Client: The target is tRNA 2-thiouridine synthesizing protein A from Corynebacterium renale.

Target sequence: MHHDGVDKQPVTPPKFHYEWLGGELSCGELLLKLKGVMEENLQPGQIIKMVTGDPGAFIDVPAWCGLTGHELMLRDGHDYYIRFLPHTKGA

Starting minibinder: MSELVELFKEFIEYNKEYAKEEAEANGLPTSFYDELKEEYQRKLEEVADETNEALLQAALVRIFSEYSEAVYTRYEEDLEEKRRQ

Predicted structure:
Amino acid sequence: MHHDGVDKQPVTPPKFHYEWLGGELSCGELLLKLKGVMEENLQPGQIIKMVTGDPGAFIDVPAWCGLTGHELMLRDGHDYYIRFLPHTKGA
Amino acid sequence: MSELVELFKEFIEYNKEYAKEEAEANGLPTSFYDELKEEYQRKLEEVADETNEALLQAALVRIFSEYSEAVYTRYEEDLEEKRRQ
């Protein structure tokens, strides 16, 4: 179902290796900091759970994943599960 | 031109495309996002001459955040308007 209501069953989120609370940071700052957090705390292929209250994240996070090559595994409300895939550029 | 400036210009391109996809999926207008992208890419270019890298990064982050807010604000307004009609 889509965004008009919440009538889906609880989703079992992916296992994650690190949780990061982005708070109310704006997406420009949030995503630059997220890059650093991933590089400092994850191995390639591991998953971060990022929590953000920024209302623009539902567009900005997928766009950022497309730009960087990281994989958005799941969005569950304010929770974004992102697989760290450094150096996945198509060359 | 700094690699960071080009990164933020590309980020706006990706953001615009995702915003248009979301708007189209909900039957909302899409042309606003093209106009907004052009406006904000010009703003990024206006600060591109800054030679202090920390000041440049701060300016680019601020410009992108303003862009992001303009995008989601318009999307939410259009969605709310459609739901009333």

Consultant: All the structures and binding outcomes here are computed predictions, not measurements.

Client: The first step edits binder leucine 7 and valine 61, both to isoleucine. Does it bind more or less avidly?

Consultant: Apparently neither; predicted binding looks unchanged. Position 7 still grazes target Leu67. Ile61 keeps target Gly28 and Glu29 and adds Leu32, without evident benefit. The starting design stays.

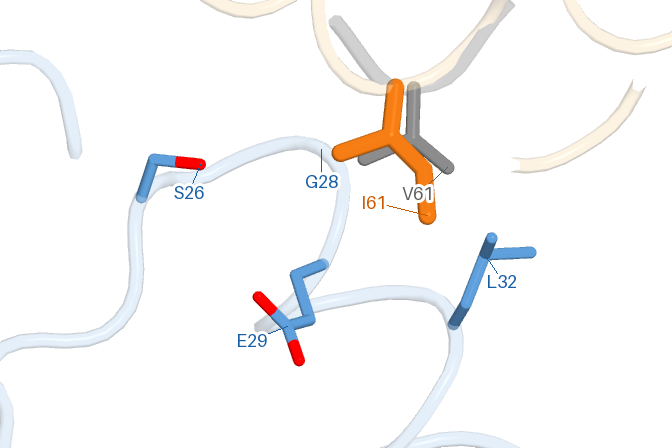
Binder valine 61 to isoleucine near target Gly28, Glu29 and Leu32, with the old side chain gray, the new orange and target residues blue. Dashes in these pictures mark polar contacts in a single prediction; only those that persist from model to model count as bonds in the text.

Client: Is binding better after leucine 7 to isoleucine with serine 68 to threonine?

Consultant: No, it's predicted to be worse. On binder helix 3, Ser68 hydrogen-bonds to target Asp60; threonine rests against Asp60 and Cys27 without that bond. Since Ile7 seemed harmless before, the lost bond is the likelier cause.

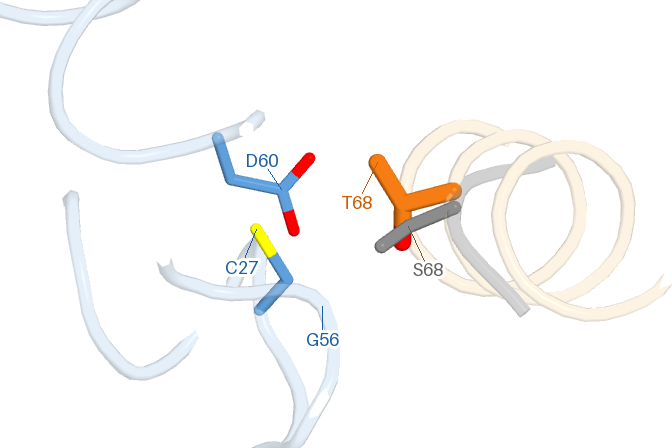
Binder serine 68 to threonine, beside target Cys27 and Asp60.

Client: What would you anticipate from tyrosine 18 to leucine with tyrosine 75 to methionine?

Consultant: A predicted decline. Position 18, on helix 1, trades target Ile59 for Ala63, while Met75 scarcely reaches target Phe58, which the tyrosine lay against. Losing that aromatic pairing may hurt, but either edit could be responsible.

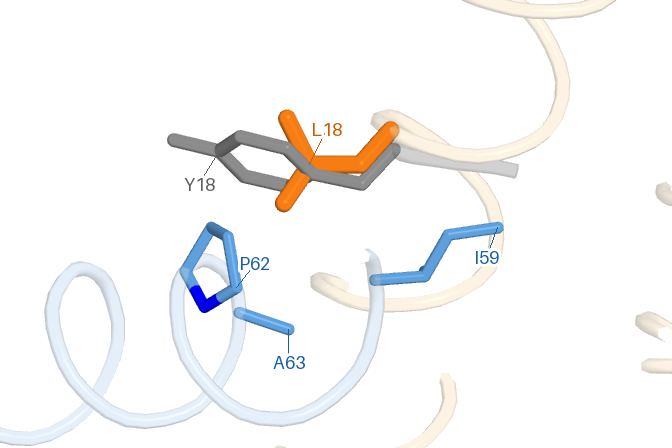
Binder tyrosine 18 to leucine, near target Ile59, Pro62 and Ala63.

Client: How does phenylalanine 8 to tryptophan with tyrosine 72 to threonine compare with the best design so far?

Consultant: It's modelled to bind better, and both edits carry forward. Position 8 shifts from target Leu32 to Gly28, where the absent side chain may leave room for a broad ring. Thr72 keeps target Pro55 and Gly56 but gives up Phe58. Neither edit can be credited alone.

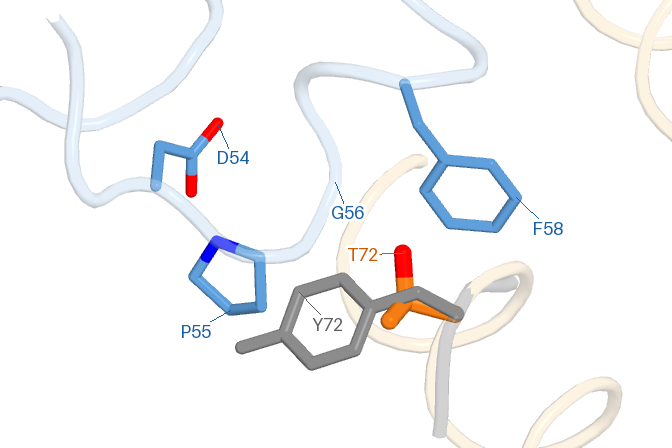
Binder tyrosine 72 to threonine, near target Pro55, Gly56 and Phe58.

Client: Is binding lower or higher after leucine 7 to arginine and glutamate 10 to phenylalanine?

Consultant: Lower, by prediction. Both original side chains sit against target Leu67, and both replacements only brush it, probably leaving that hydrophobic residue less covered.

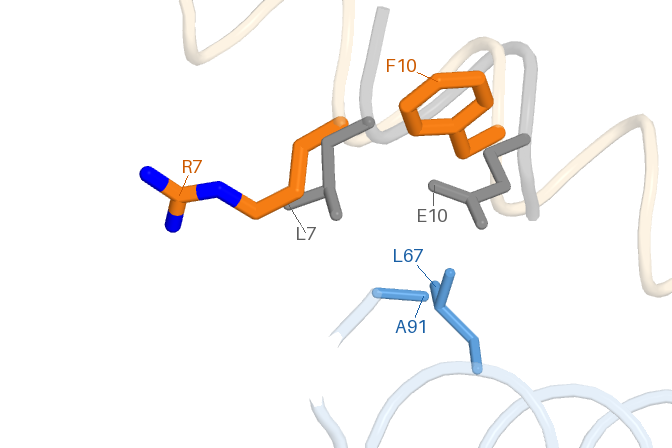
Binder leucine 7 to arginine and glutamate 10 to phenylalanine, with target Leu67 and Ala91.

Client: True or false: tyrosine 18 to phenylalanine with glutamate 76 to aspartate changes binding very little.

Consultant: True, as modelled, so neither is kept. Phe18 retains target Pro62 and Ala63, suggesting the hydroxyl is dispensable. Position 76 loses only a marginal touch on target Pro55.

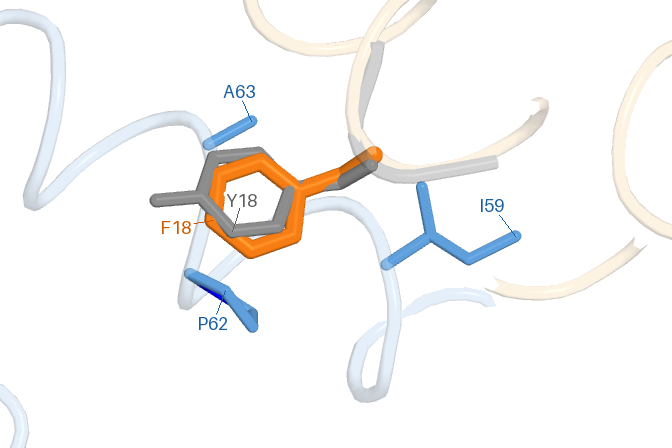
Binder tyrosine 18 to phenylalanine, beside target Pro62 and Ala63.

Client: After phenylalanine 11 to isoleucine and phenylalanine 64 to tyrosine, is binding more or less avid?

Consultant: Neither, the prediction suggests, and the best design so far stands. Ile11 keeps target Leu67 but loses Leu31, Ala63 and Trp64. Tyr64 adds target Gly28, Leu31 and a hydrogen bond to Asp60, while binder Ser65 loses its bond to target Ser26. Gains and losses may cancel.

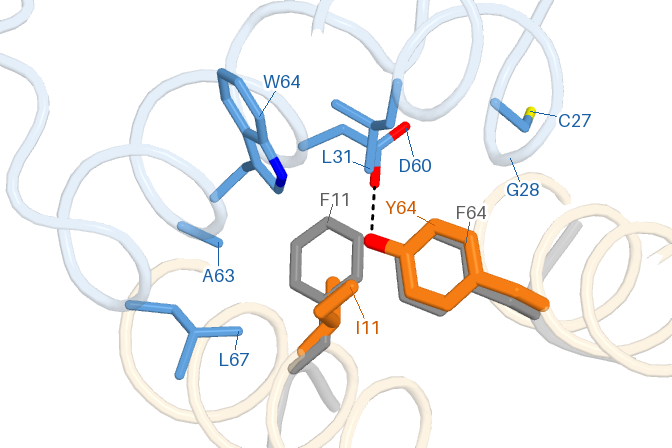
Binder phenylalanine 11 to isoleucine and phenylalanine 64 to tyrosine, with target Leu31, Asp60, Trp64 and Leu67.

Client: Does alanine 19 to valine with serine 68 to isoleucine improve binding?

Consultant: No, predicted binding is far worse. Ala19 had touched target Ile59, and Ser68 had bonded to target Asp60. Isoleucine cannot make that bond, a plausible cause, but the variant has no reliable placement from which to read contacts.

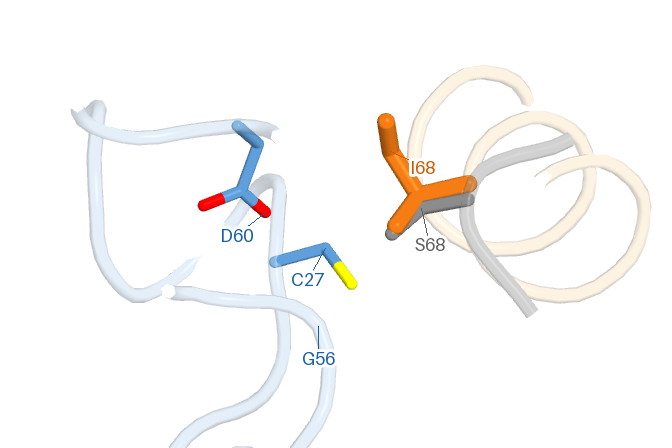
Binder serine 68 to isoleucine, near target Cys27, Gly56 and Asp60.

Client: What would you expect from changing both phenylalanine 64 and serine 68 to asparagine?

Consultant: A large computed decline. The modelled arrangement becomes uncertain, so I can only infer that removing the ring against target Cys27 and Asp60, along with the hydroxyl bonded to Asp60, undermines a central patch.

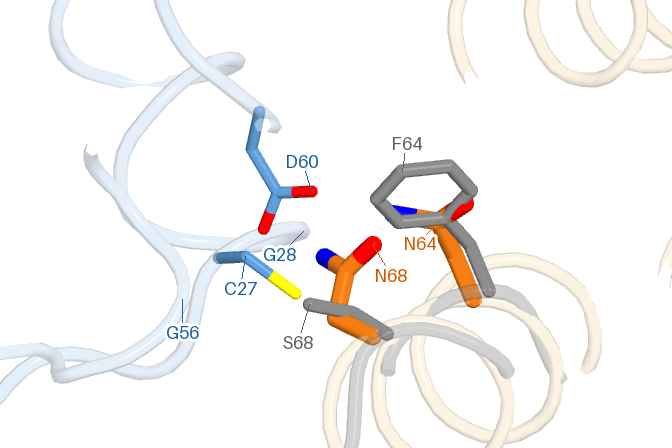
Binder phenylalanine 64 and serine 68 to asparagine, overlaid on the earlier pose near target Cys27 and Asp60.

Client: How does tyrosine 18 to phenylalanine with alanine 19 to valine compare with the best design so far?

Consultant: It's predicted to bind comparably and isn't adopted. Phe18 keeps target Pro62 and swaps Ala63 for Ile59, which position 19 still touches. Valine's being tolerated here points to Ile68 as the trouble in their shared step.

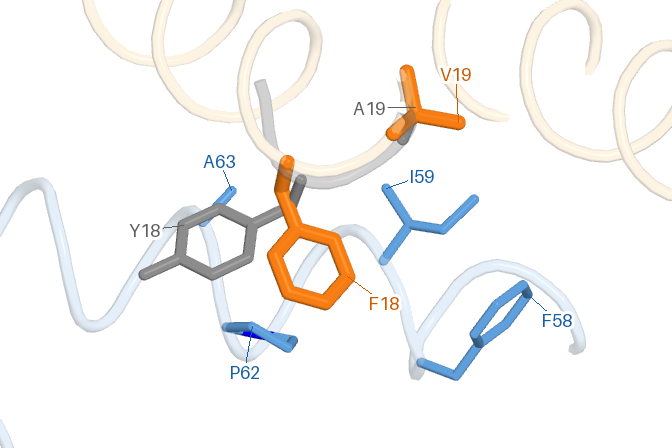
Binder tyrosine 18 to phenylalanine and alanine 19 to valine, near target Ile59 and Pro62.

Client: Is binding lower or higher after asparagine 15 to histidine and tyrosine 18 to glutamate?

Consultant: Higher, in the prediction, and both are kept. His15 preserves the hydrogen bond to target Asp60 and also nestles against Ile59, Asp60 and Ala63. Glu18 still meets target Pro62 and Ala63. Adding a ring's packing without sacrificing the bond may explain the gain, though the edits aren't separated.

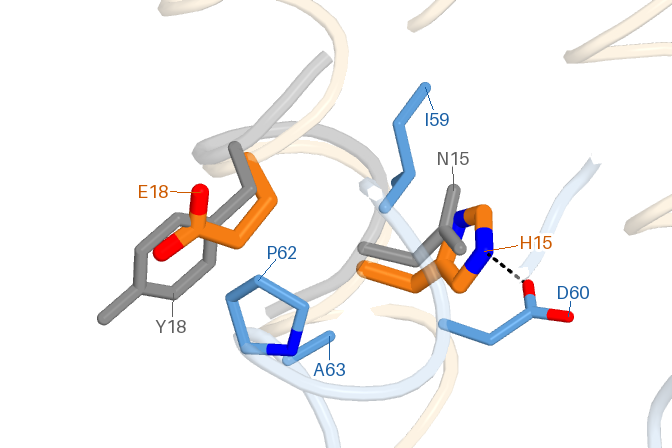
Binder asparagine 15 to histidine and tyrosine 18 to glutamate, with target Ile59, Asp60, Pro62 and Ala63.

Client: True or false: glutamate 18 to histidine with glutamine 57 to arginine makes little difference.

Consultant: False; modelled binding deteriorates. His18 loses target Ala63, Arg57 leaves target Leu32, and binder Tyr14 loses a hydrogen bond to target Lys89. Any of these could contribute.

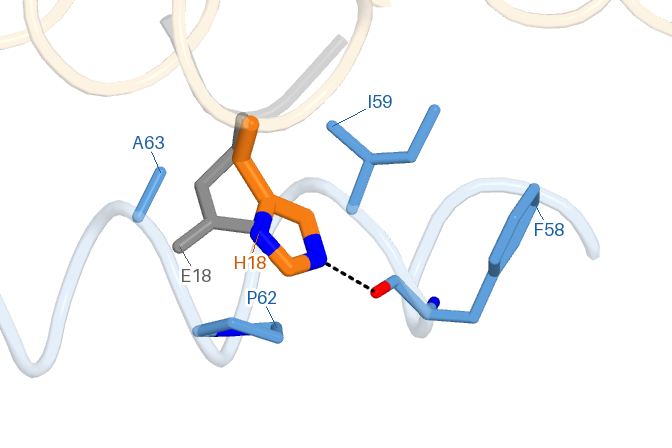
Binder glutamate 18 to histidine, near target Pro62 and Ala63.

Client: With tryptophan 8 to asparagine and glutamine 57 to phenylalanine, does it bind more or less avidly?

Consultant: Less avidly, it seems from the prediction. Phe57 maintains contact with target Leu32, but the small, polar Asn8 no longer reaches target Gly28. That makes the missing tryptophan my main suspect, although binder His15 also packs less against target Asp60.

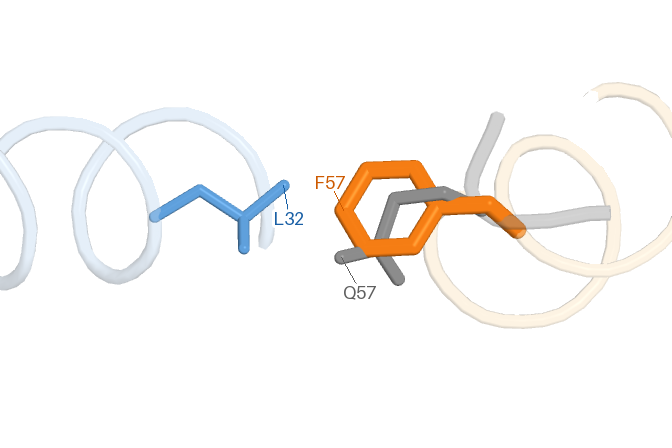
Binder glutamine 57 to phenylalanine, beside target Leu32.

Client: Is binding better after phenylalanine 11 to alanine and serine 68 to asparagine?

Consultant: No, it's expected to be far worse. No dependable complex emerges. Alanine is presumably too short to cover target Leu31, Ala63, Trp64 and Leu67 as Phe11 does, and asparagine may not reproduce serine's fit against target Cys27 and Asp60.

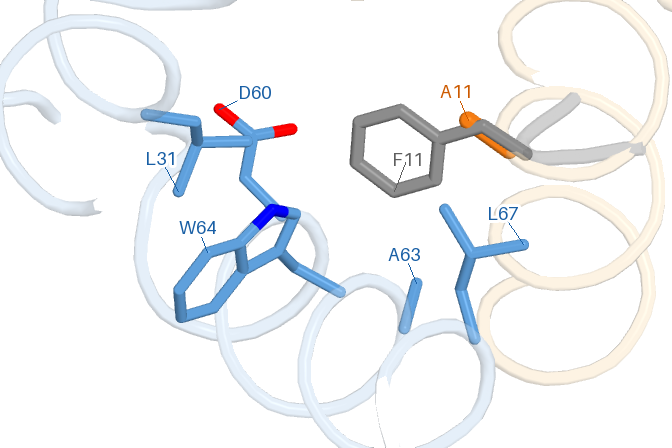
Binder phenylalanine 11 to alanine, overlaid on the earlier pose near target Leu31, Ala63, Trp64 and Leu67.

Client: What do you anticipate for serine 68 to valine with glutamate 69 to tryptophan?

Consultant: A decline in predicted binding. Val68 touches target Cys27 and Asp60 but has no hydroxyl for the hydrogen bond. Position 69 goes from skimming target Cys27 to leaning on Pro55, which apparently doesn't compensate.

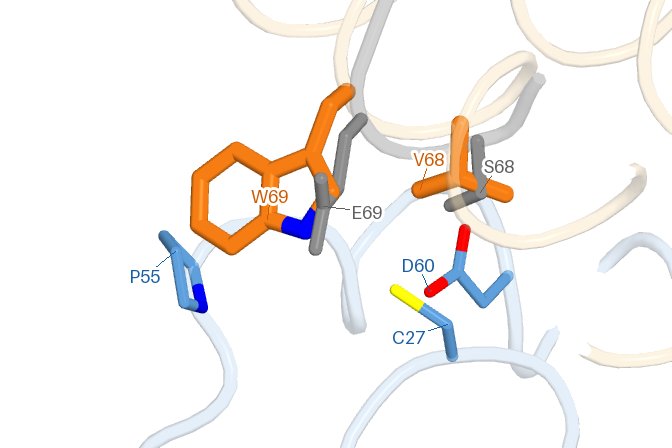
Binder serine 68 to valine and glutamate 69 to tryptophan, with target Cys27, Pro55 and Asp60.

Client: Following phenylalanine 11 to leucine and glutamate 35 to arginine, how does the binder compare with the best design so far?

Consultant: It's predicted to bind better, and both edits stay. Leu11 holds target Ala63, Trp64 and Leu67, while binder Phe64 takes over target Leu31. Binder Tyr14 gains a hydrogen bond to the backbone of target Gly66. Leucine may let its neighbours settle, but position 35 on helix 2, with no stable target contact before or after, could contribute indirectly.

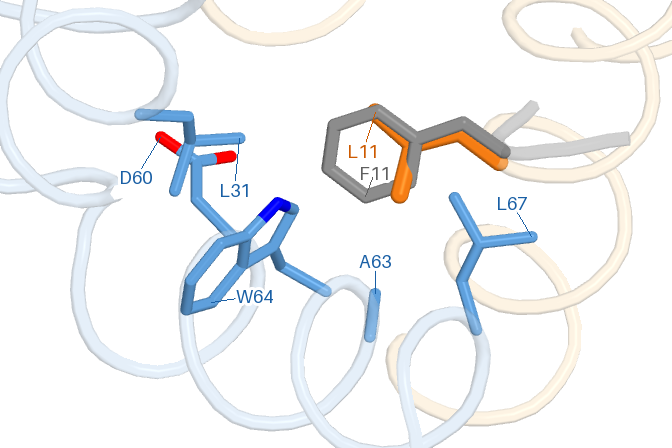
Binder phenylalanine 11 to leucine, near target Leu31, Ala63, Trp64 and Leu67.

Client: Which design is best overall?

Consultant: That one, carrying Trp8, Leu11, His15, Glu18, Arg35 and Thr72. Its predicted binding is far better than the starting design's, and its interface is modelled with confidence.

Final sequence: MSELVELWKELIEYHKEEAKEEAEANGLPTSFYDRLKEEYQRKLEEVADETNEALLQAALVRIFSEYSEAVTTRYEEDLEEKRRQ

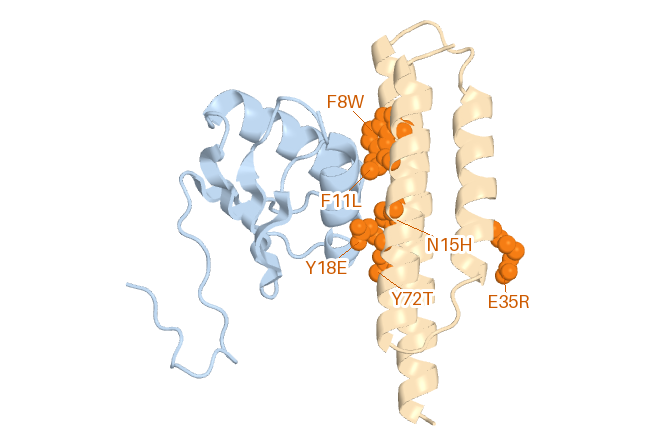
The final complex, with the target pale blue, the binder pale orange and side chains changed from the start as orange spheres.

Client: So what does this target want from a binder?

Consultant: The predictions favor hydrogen bonds to target Asp60, surrounded by close packing from binder helices 1 and 3. Binder His15 and the small Ser68 supply those bonds. Around them, the favored binder has a large ring at 8 over target Gly28 and Leu32, leucine at 11 against target Ala63, Trp64 and Leu67, and an aromatic at 64 over target Cys27 and Leu31.

At the edges, binder Tyr14 bonds to target Gly66 and Lys89, and binder Thr72 and Tyr75 cover target Pro55, Gly56 and Phe58. Binder Glu10 and Glu22 form salt bridges with target Lys89 and Arg75, respectively. Conservative edits at binder positions 18, 19 and 61 look tolerated.

Because the edits come in pairs, these preferences are inferences. The predictions argue against pulling binder positions 7 and 10 off target Leu67, and against tiny or small polar side chains at 8, 11 or 64. Above all, they favor keeping binder Ser68: every variant with threonine, valine, isoleucine or asparagine there fares worse.